# Substitutions in a minibinder against a Flavobacterium HPt domain-containing protein

Target, an HPt domain-containing protein from Flavobacterium: MAVEQPNLDYVHRLSDGDSLLEKRLIAVMISEFESDYKDYKMAVADKDYKKIITFVHRLKHKIGFLGMEYSYQIAHKYEEELHKNEGRLAPEFEHIMTQISDFINTLEER

Starting binder: SAARRRKQWARLREPLGRMSKRDPELKRQVQAVVDAVEANGGEPTDETVNAAIILIINNGFLLAEAERQ

Co-folded model of the target and the binder:
């Protein structure tokens, strides 16, 4: 069953044929994603809901930056749950994180 | 090169401006990057270009996708 996958359509629109800008956008996205996901996992382990919300919010925008519109809505609902002290969508969010990590690995092989 | 950084900065300013209209906290953050470029004689550096990119990646998706009506 095919699920939504990351893509670079927005990166390409922003870079508009400037390959150096494209590479900068990708490099910064990778660095920021890895940092935010690391911090998210630490916040979950610490049960620090304020930090969890912070990093879910940041990761939500990276999901959107990679063109994953459906996954963005899942992350948005997960953020809303966390404000109510719920977290039922955590497994779905982790799946999205894995999809992005796998995609990043393909970019680093270029 | 300075010319390439200026071109990149010009490309990034439009989404930064749209972000500023959405959220006062983002407006302050965007203004800080603009101010840093202006303090450097209007010349973007690698640091200010990267700061703009970070803001866009972490906050700017809705400007490209959700702002259409």
């Amino acid at each position: 069953m095919a699920v939504e996958q990351p893509n670079l359509d927005y990166v390409h629109r922003l870079s508009d044929g400037d390959s150096l800008l494209e590479k900068r956008l990708i490099a910064v996205m990778i660095s920021e994603f890895e940092s935010d996901y690391k911090d998210y996992k630490m916040a979950v382990a610490d049960k620090d809901y304020k930090k969890i919300i912070t990093f879910v919010h940041r990761l939500k925008h990276k999901i959107g930056f990679l063109g994953m519109e459906y996954s963005y809505q899942i992350a948005h609902k997960y953020e809303e749950e966390l404000h109510k002290n719920e977290g039922r969508l955590a497994p779905e969010f982790e799946h999205i994180m894995t999809q992005i990590s796998d995609f990043i690995n393909t970019l680093e092989e270029r | 090169s300075a010319a390439r950084r200026r071109k990149q900065w010009a490309r990034l300013r439009e989404p930064l401006g749209r972000m500023s209209k959405r959220d006062p906290e983002l407006k302050r953050q965007v203004q800080a990057v603009v101010d840093a470029v202006e303090a450097n004689g209007g010349e973007p550096t690698d640091e200010t270009v990267n700061a703009a990119i970070i803001l866009i990646i972490n906050n700017g998706f809705l400007l490209a996708e959700a702002e259409r009506q």

Every structure and binding effect described here was computed rather than measured.

1. R4->Q was predicted to bind about as well as the parent, the best design so far, and was not kept. In binder helix 1, glutamine still lay against target L20 but gave up arginine's salt bridge to target D18, suggesting that this charge pair contributed little.

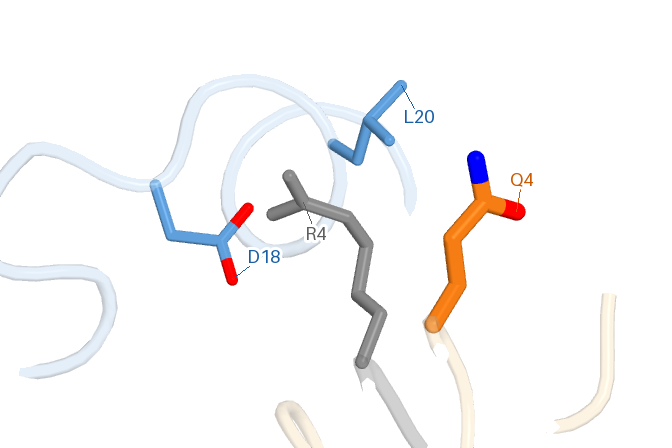
R4->Q, with the old side chain in gray, the new one in orange, and target D18 and L20 in blue. Only one of the repeated predictions is pictured each time, with dashes for its possible hydrogen bonds; the text follows the consensus of the predictions, so the two can differ.

2. Compared with the parent, the candidate carrying A64->S showed essentially no change in predicted affinity. This helix 4 alanine had only grazed target Y10 and R13, and serine made no lasting contact. The parent stayed.

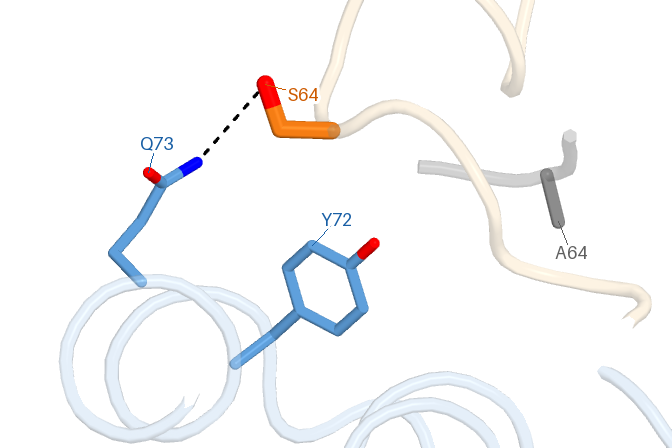
A64->S with target Y72 and Q73, the old binder overlaid on the new pose.

3. With I57->R, the modelled complex appeared far less stable than the parent's. From helix 3, isoleucine had nestled among target V28, M29, K62 and F65, whereas arginine could not be placed reliably. This largely hydrophobic patch probably could not accommodate a long, charged side chain.

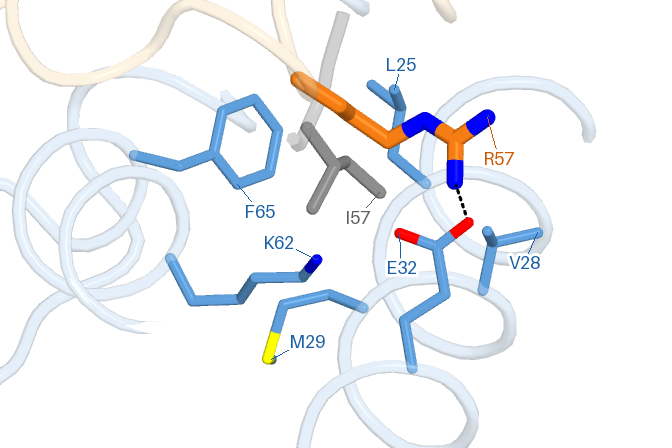
I57->R among target L25, V28, M29, E32, K62 and F65.

4. I53->D on the binder sent predicted binding far below the parent's. Aspartate in helix 3 still touched target L25 and V28 and added a salt bridge to target R24, while binder R11 and D46 lost hydrogen bonds. The cost of burying a carboxylate against nonpolar side chains likely outweighed the new charge pair.

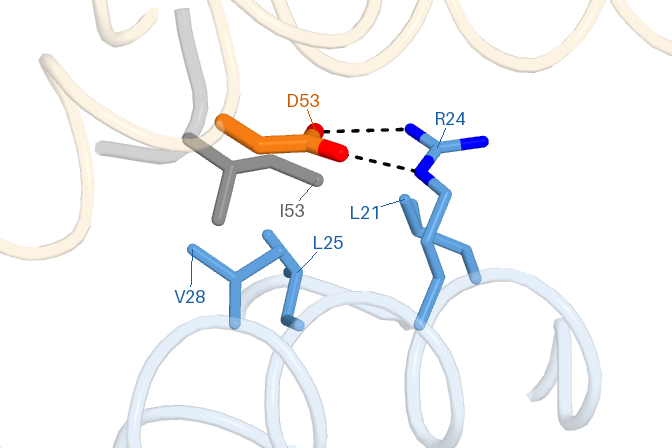
I53->D beside target L21, R24, L25 and V28.

5. L62->M came out level with the parent in predicted binding and was set aside. Leucine in helix 4 had rested against target H61, and methionine found no regular partner, so that contact seemed dispensable.

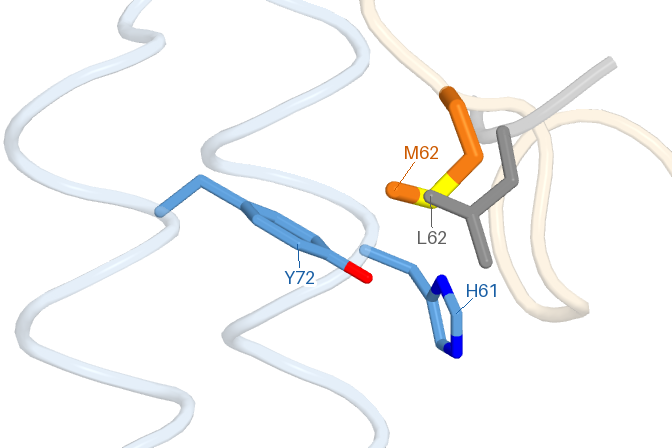
L62->M with target H61 and Y72.

6. Relative to the parent, the binder carrying E67->M showed a large gain in predicted affinity. Glutamate in helix 4 had made no lasting contact, but methionine lay against target Y10, R13 and L14, with a backbone hydrogen bond to R13. Binder I56 also reached target L14 and F65, although binder N58 lost its bond to target E32. Covering this additional surface with a flexible, nonpolar side chain plausibly explained the gain. This candidate became the parent.

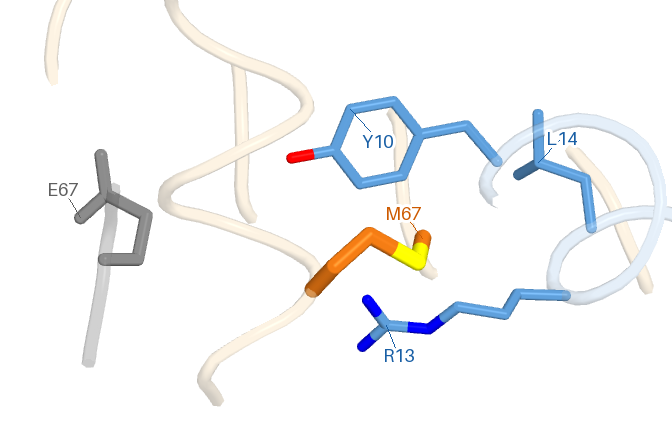
E67->M with target Y10, R13 and L14, the old binder overlaid on the new pose.

7. Carrying F61->D, the modelled complex appeared more stable than the parent's. In helix 4, phenylalanine had touched only target Y72. Aspartate kept that contact and also met target H61, forming a hydrogen bond, while binder R11 gained a salt bridge to target D16. A polar partner for the histidine may have suited this spot better than an aromatic ring. The substitution was carried forward.

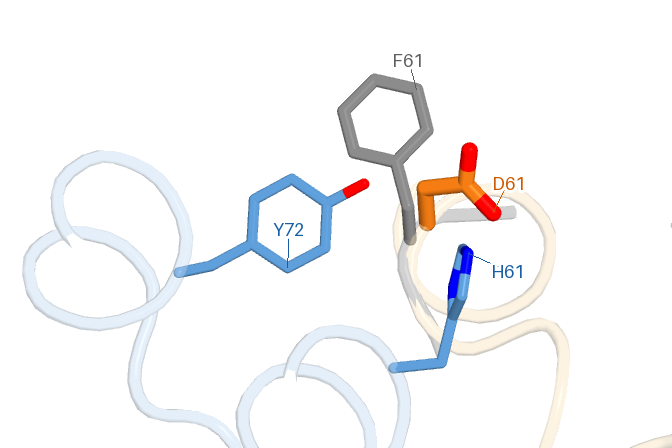
F61->D beside target H61 and Y72.

8. R11->K in binder helix 1 left predicted binding flat against the parent. Lysine traded arginine's salt bridge with target D16 for hydrogen bonds to the backbone of target S15 and D16, and still touched target L21. The parent kept its arginine.

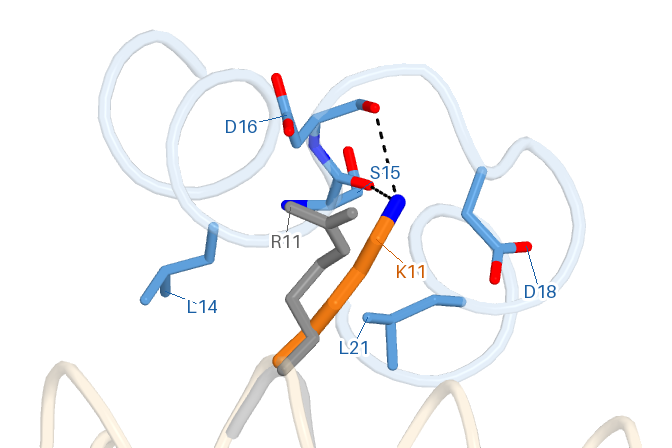
R11->K near target L14, S15, D16, D18 and L21.

9. N58->K was predicted to bind far worse than the parent. Asparagine in helix 3 had hydrogen-bonded to target K62. Lysine instead formed a salt bridge with target E32, but brought its positive charge close to target R58, and contacts shifted elsewhere. Repulsion and the lost hydrogen bond probably cost more than the bridge returned.

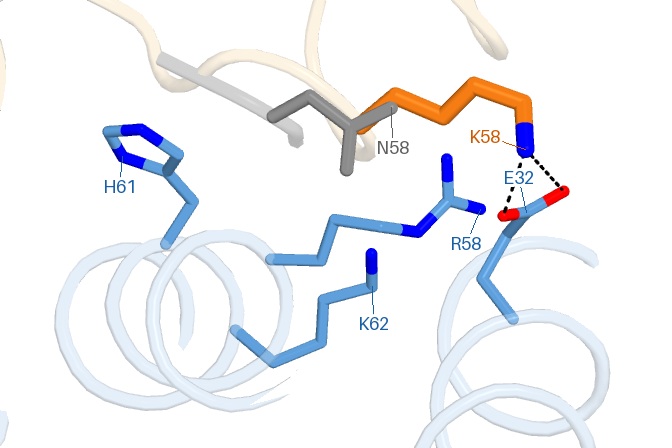
N58->K among target E32, R58, H61 and K62.

10. Compared with the parent, the candidate carrying I53->L showed a loss of predicted affinity. Leucine met the same target residues, R24, L25 and V28, and only the packing of binder D46 against target R24 disappeared. The contacts explained little, though isoleucine's branching near the backbone may have fitted this surface more closely.

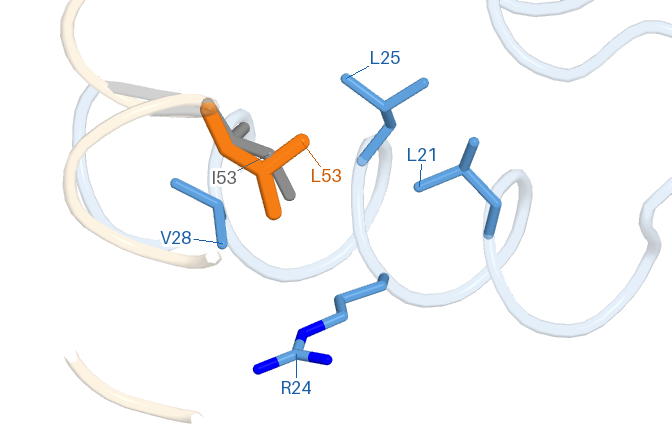
I53->L beside target L21, R24, L25 and V28.

11. With N50->D, the computed complex appeared about as stable as the parent's. In helix 3, a hydrogen bond to target R24 became a salt bridge. The added attraction may have been offset by the cost of stripping water from the charges. Asparagine was retained.

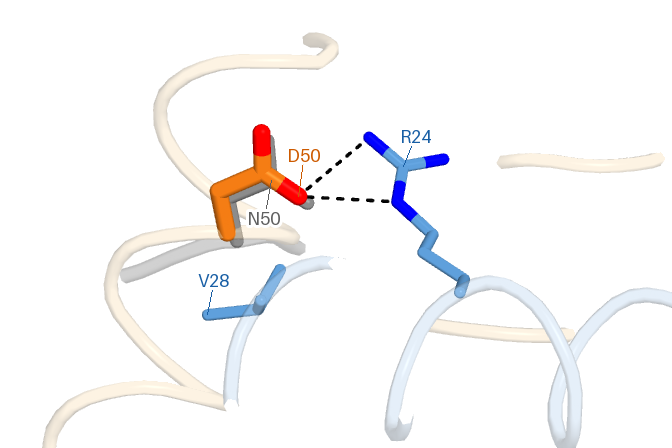
N50->D with target R24 and V28.

12. R11->L on the binder held predicted binding near the parent's and was not adopted. Leucine touched target D16 and L21, without arginine's salt bridge to D16 or its contact with target S15. Together with the lysine candidate, this suggested that neither the bridge nor a positive charge was needed here.

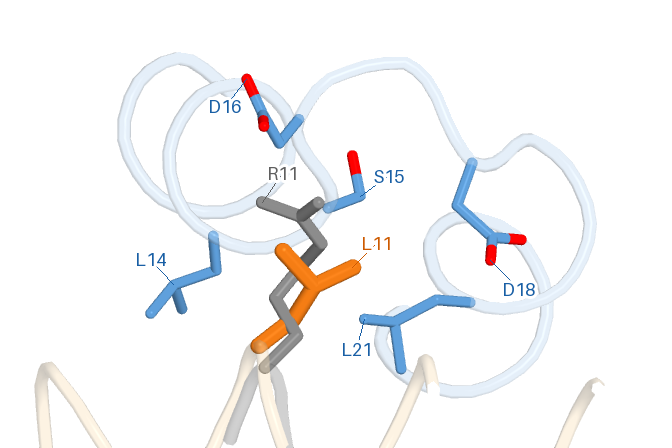
R11->L near target L14, S15, D16, D18 and L21.

13. D61->L fell below the parent in predicted binding. Leucine kept the contact with target Y72 but lost both the packing and the hydrogen bond with target H61. It thus resembled the earlier phenylalanine, supporting the inference that this position favored a polar group over hydrophobic bulk.

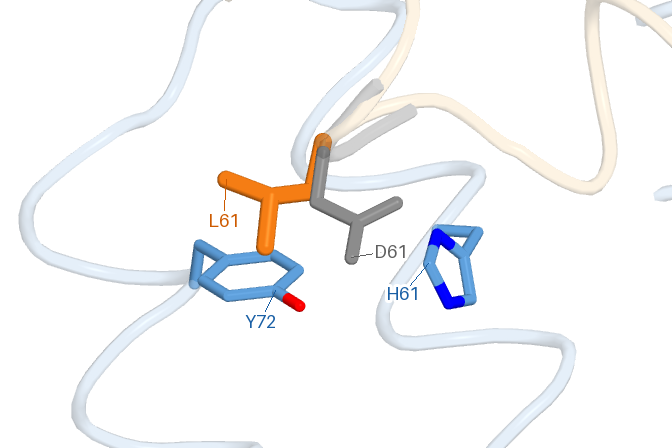
D61->L beside target H61 and Y72.

14. Against the parent, the binder carrying G60->S showed a gain in predicted affinity. Glycine in helix 4 had offered only a backbone hydrogen bond to target H61. Serine kept it, added bonds to that histidine's backbone and side chain, and fitted against target H61, G64 and F65. Binder D61 lost its hold on the histidine, and binder I56 left target F65. The small hydroxyl side chain seemed to take over as the histidine's partner, and replacing glycine may also have steadied the helix. This candidate became the parent.

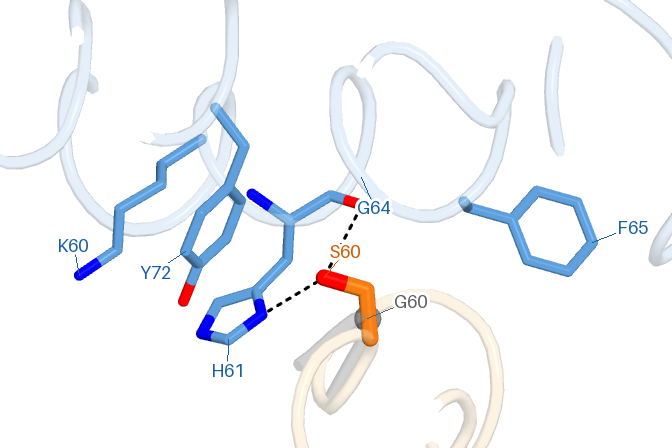
G60->S among target K60, H61, G64, F65 and Y72.

15. Carrying I54->V, the modelled complex appeared about as stable as the parent's. The shorter side chain in helix 3 still reached target E32 but no longer target V28, which binder I53 and I57 perhaps covered well enough. Isoleucine stayed.

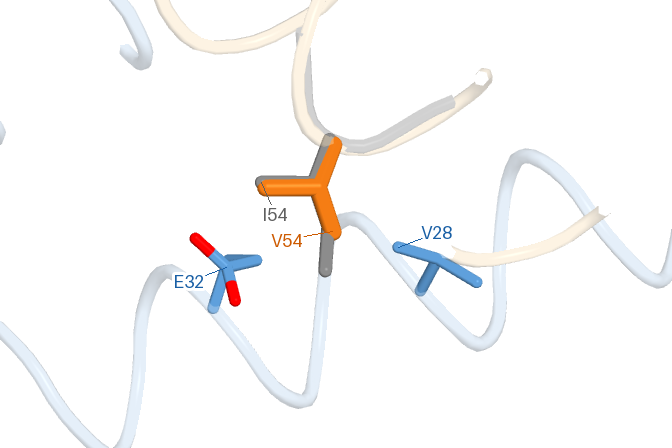
I54->V with target V28 and E32.

16. N50->D, now on the binder containing S60, again left predicted binding flat against the parent. A salt bridge replaced the hydrogen bond to target R24, and a contact with target V28 was lost. The substitution was not kept.

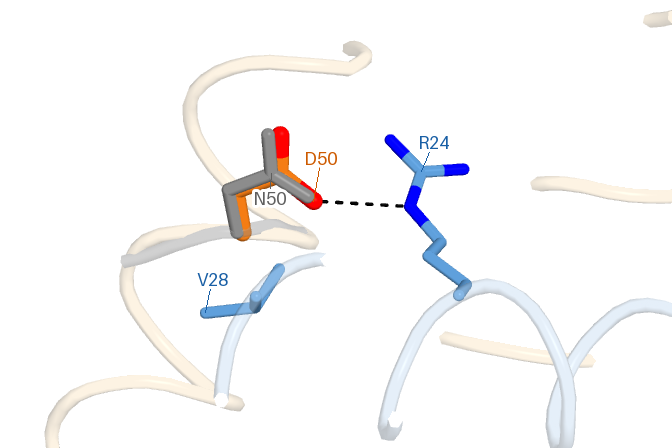
N50->D beside target R24 and V28.

17. Q69->V was roughly equivalent to the parent in predicted binding. Neither side chain engaged the target consistently from the binder's terminal loop, so the added hydrophobicity presumably had nothing to cover. The parent was unchanged.

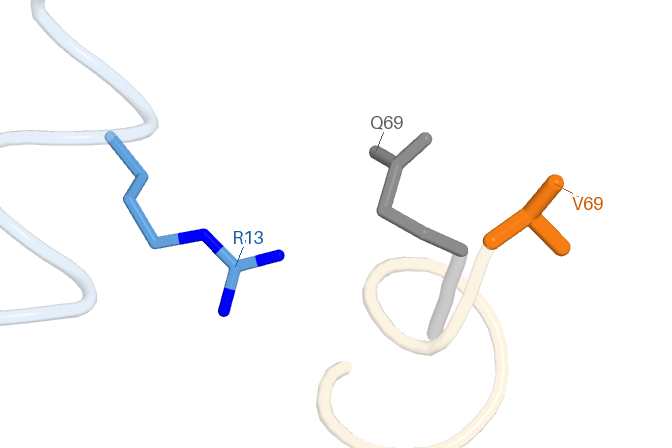
Q69->V with target R13.

18. In comparison with the parent, the candidate carrying Q8->W showed no appreciable change in predicted affinity and was set aside. Glutamine in helix 1 had touched target L21 and hydrogen-bonded to target R24. Tryptophan spread across target L20, L21 and R24 and bonded to target D18, but binder R11 and L12 lost contact with target L21, possibly cancelling any benefit.

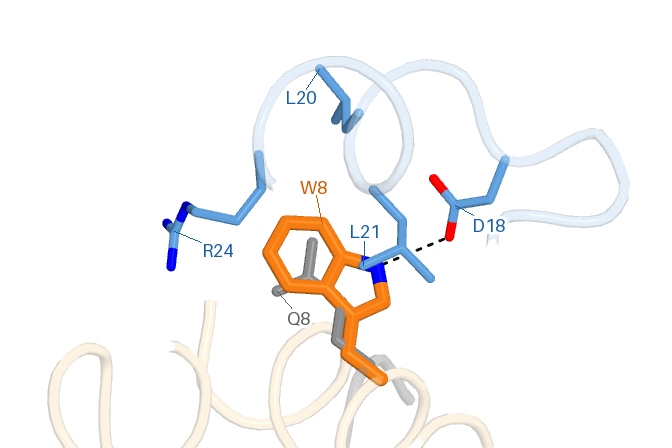
Q8->W among target D18, L20, L21 and R24.

The best design carried G60->S + F61->D + E67->M. Its interface was modelled with confidence, and it was predicted to bind far better than the starting binder.

Final binder: SAARRRKQWARLREPLGRMSKRDPELKRQVQAVVDAVEANGGEPTDETVNAAIILIINNSDLLAEAMRQ

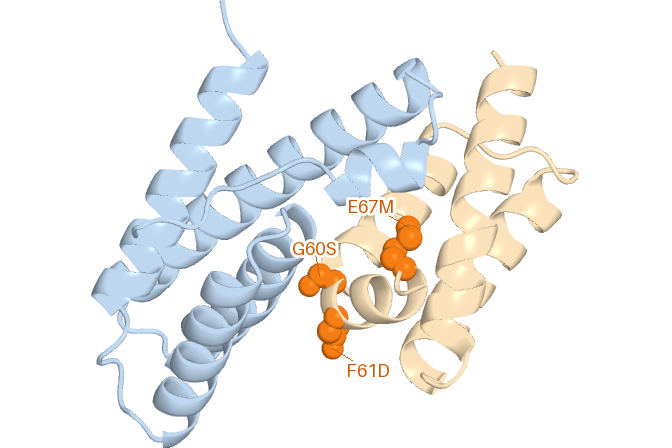
The whole final complex, with the target in pale blue, the binder in pale orange and the side chains that differ from the start as orange spheres.

The predictions favored a hydrophobic core on binder helix 3, with I53 against target L25 and V28, and I57 against target V28, M29 and F65. Beside it, they preferred neutral N58 to lysine between target E32 and K62. On binder helix 4, they favored nonpolar M67 over target Y10, R13 and L14, and a small hydrogen-bonding residue, S60, at target H61. Aspartate was preferred to phenylalanine or leucine at binder position 61, although those comparisons preceded S60, after which D61 no longer held the histidine.

The predictions argued against placing charge in the core at binder positions 53 and 57, a positive charge at 58 near target R58, and even the modest change of shape to leucine at 53. Binder positions 4, 8, 11, 50, 54, 62, 64 and 69 tolerated the substitutions tried without benefiting from them. No substituted side chain that formed a new salt bridge improved predicted binding, so this target appeared to reward close nonpolar fit and well-placed hydrogen bonds more than extra charge pairs.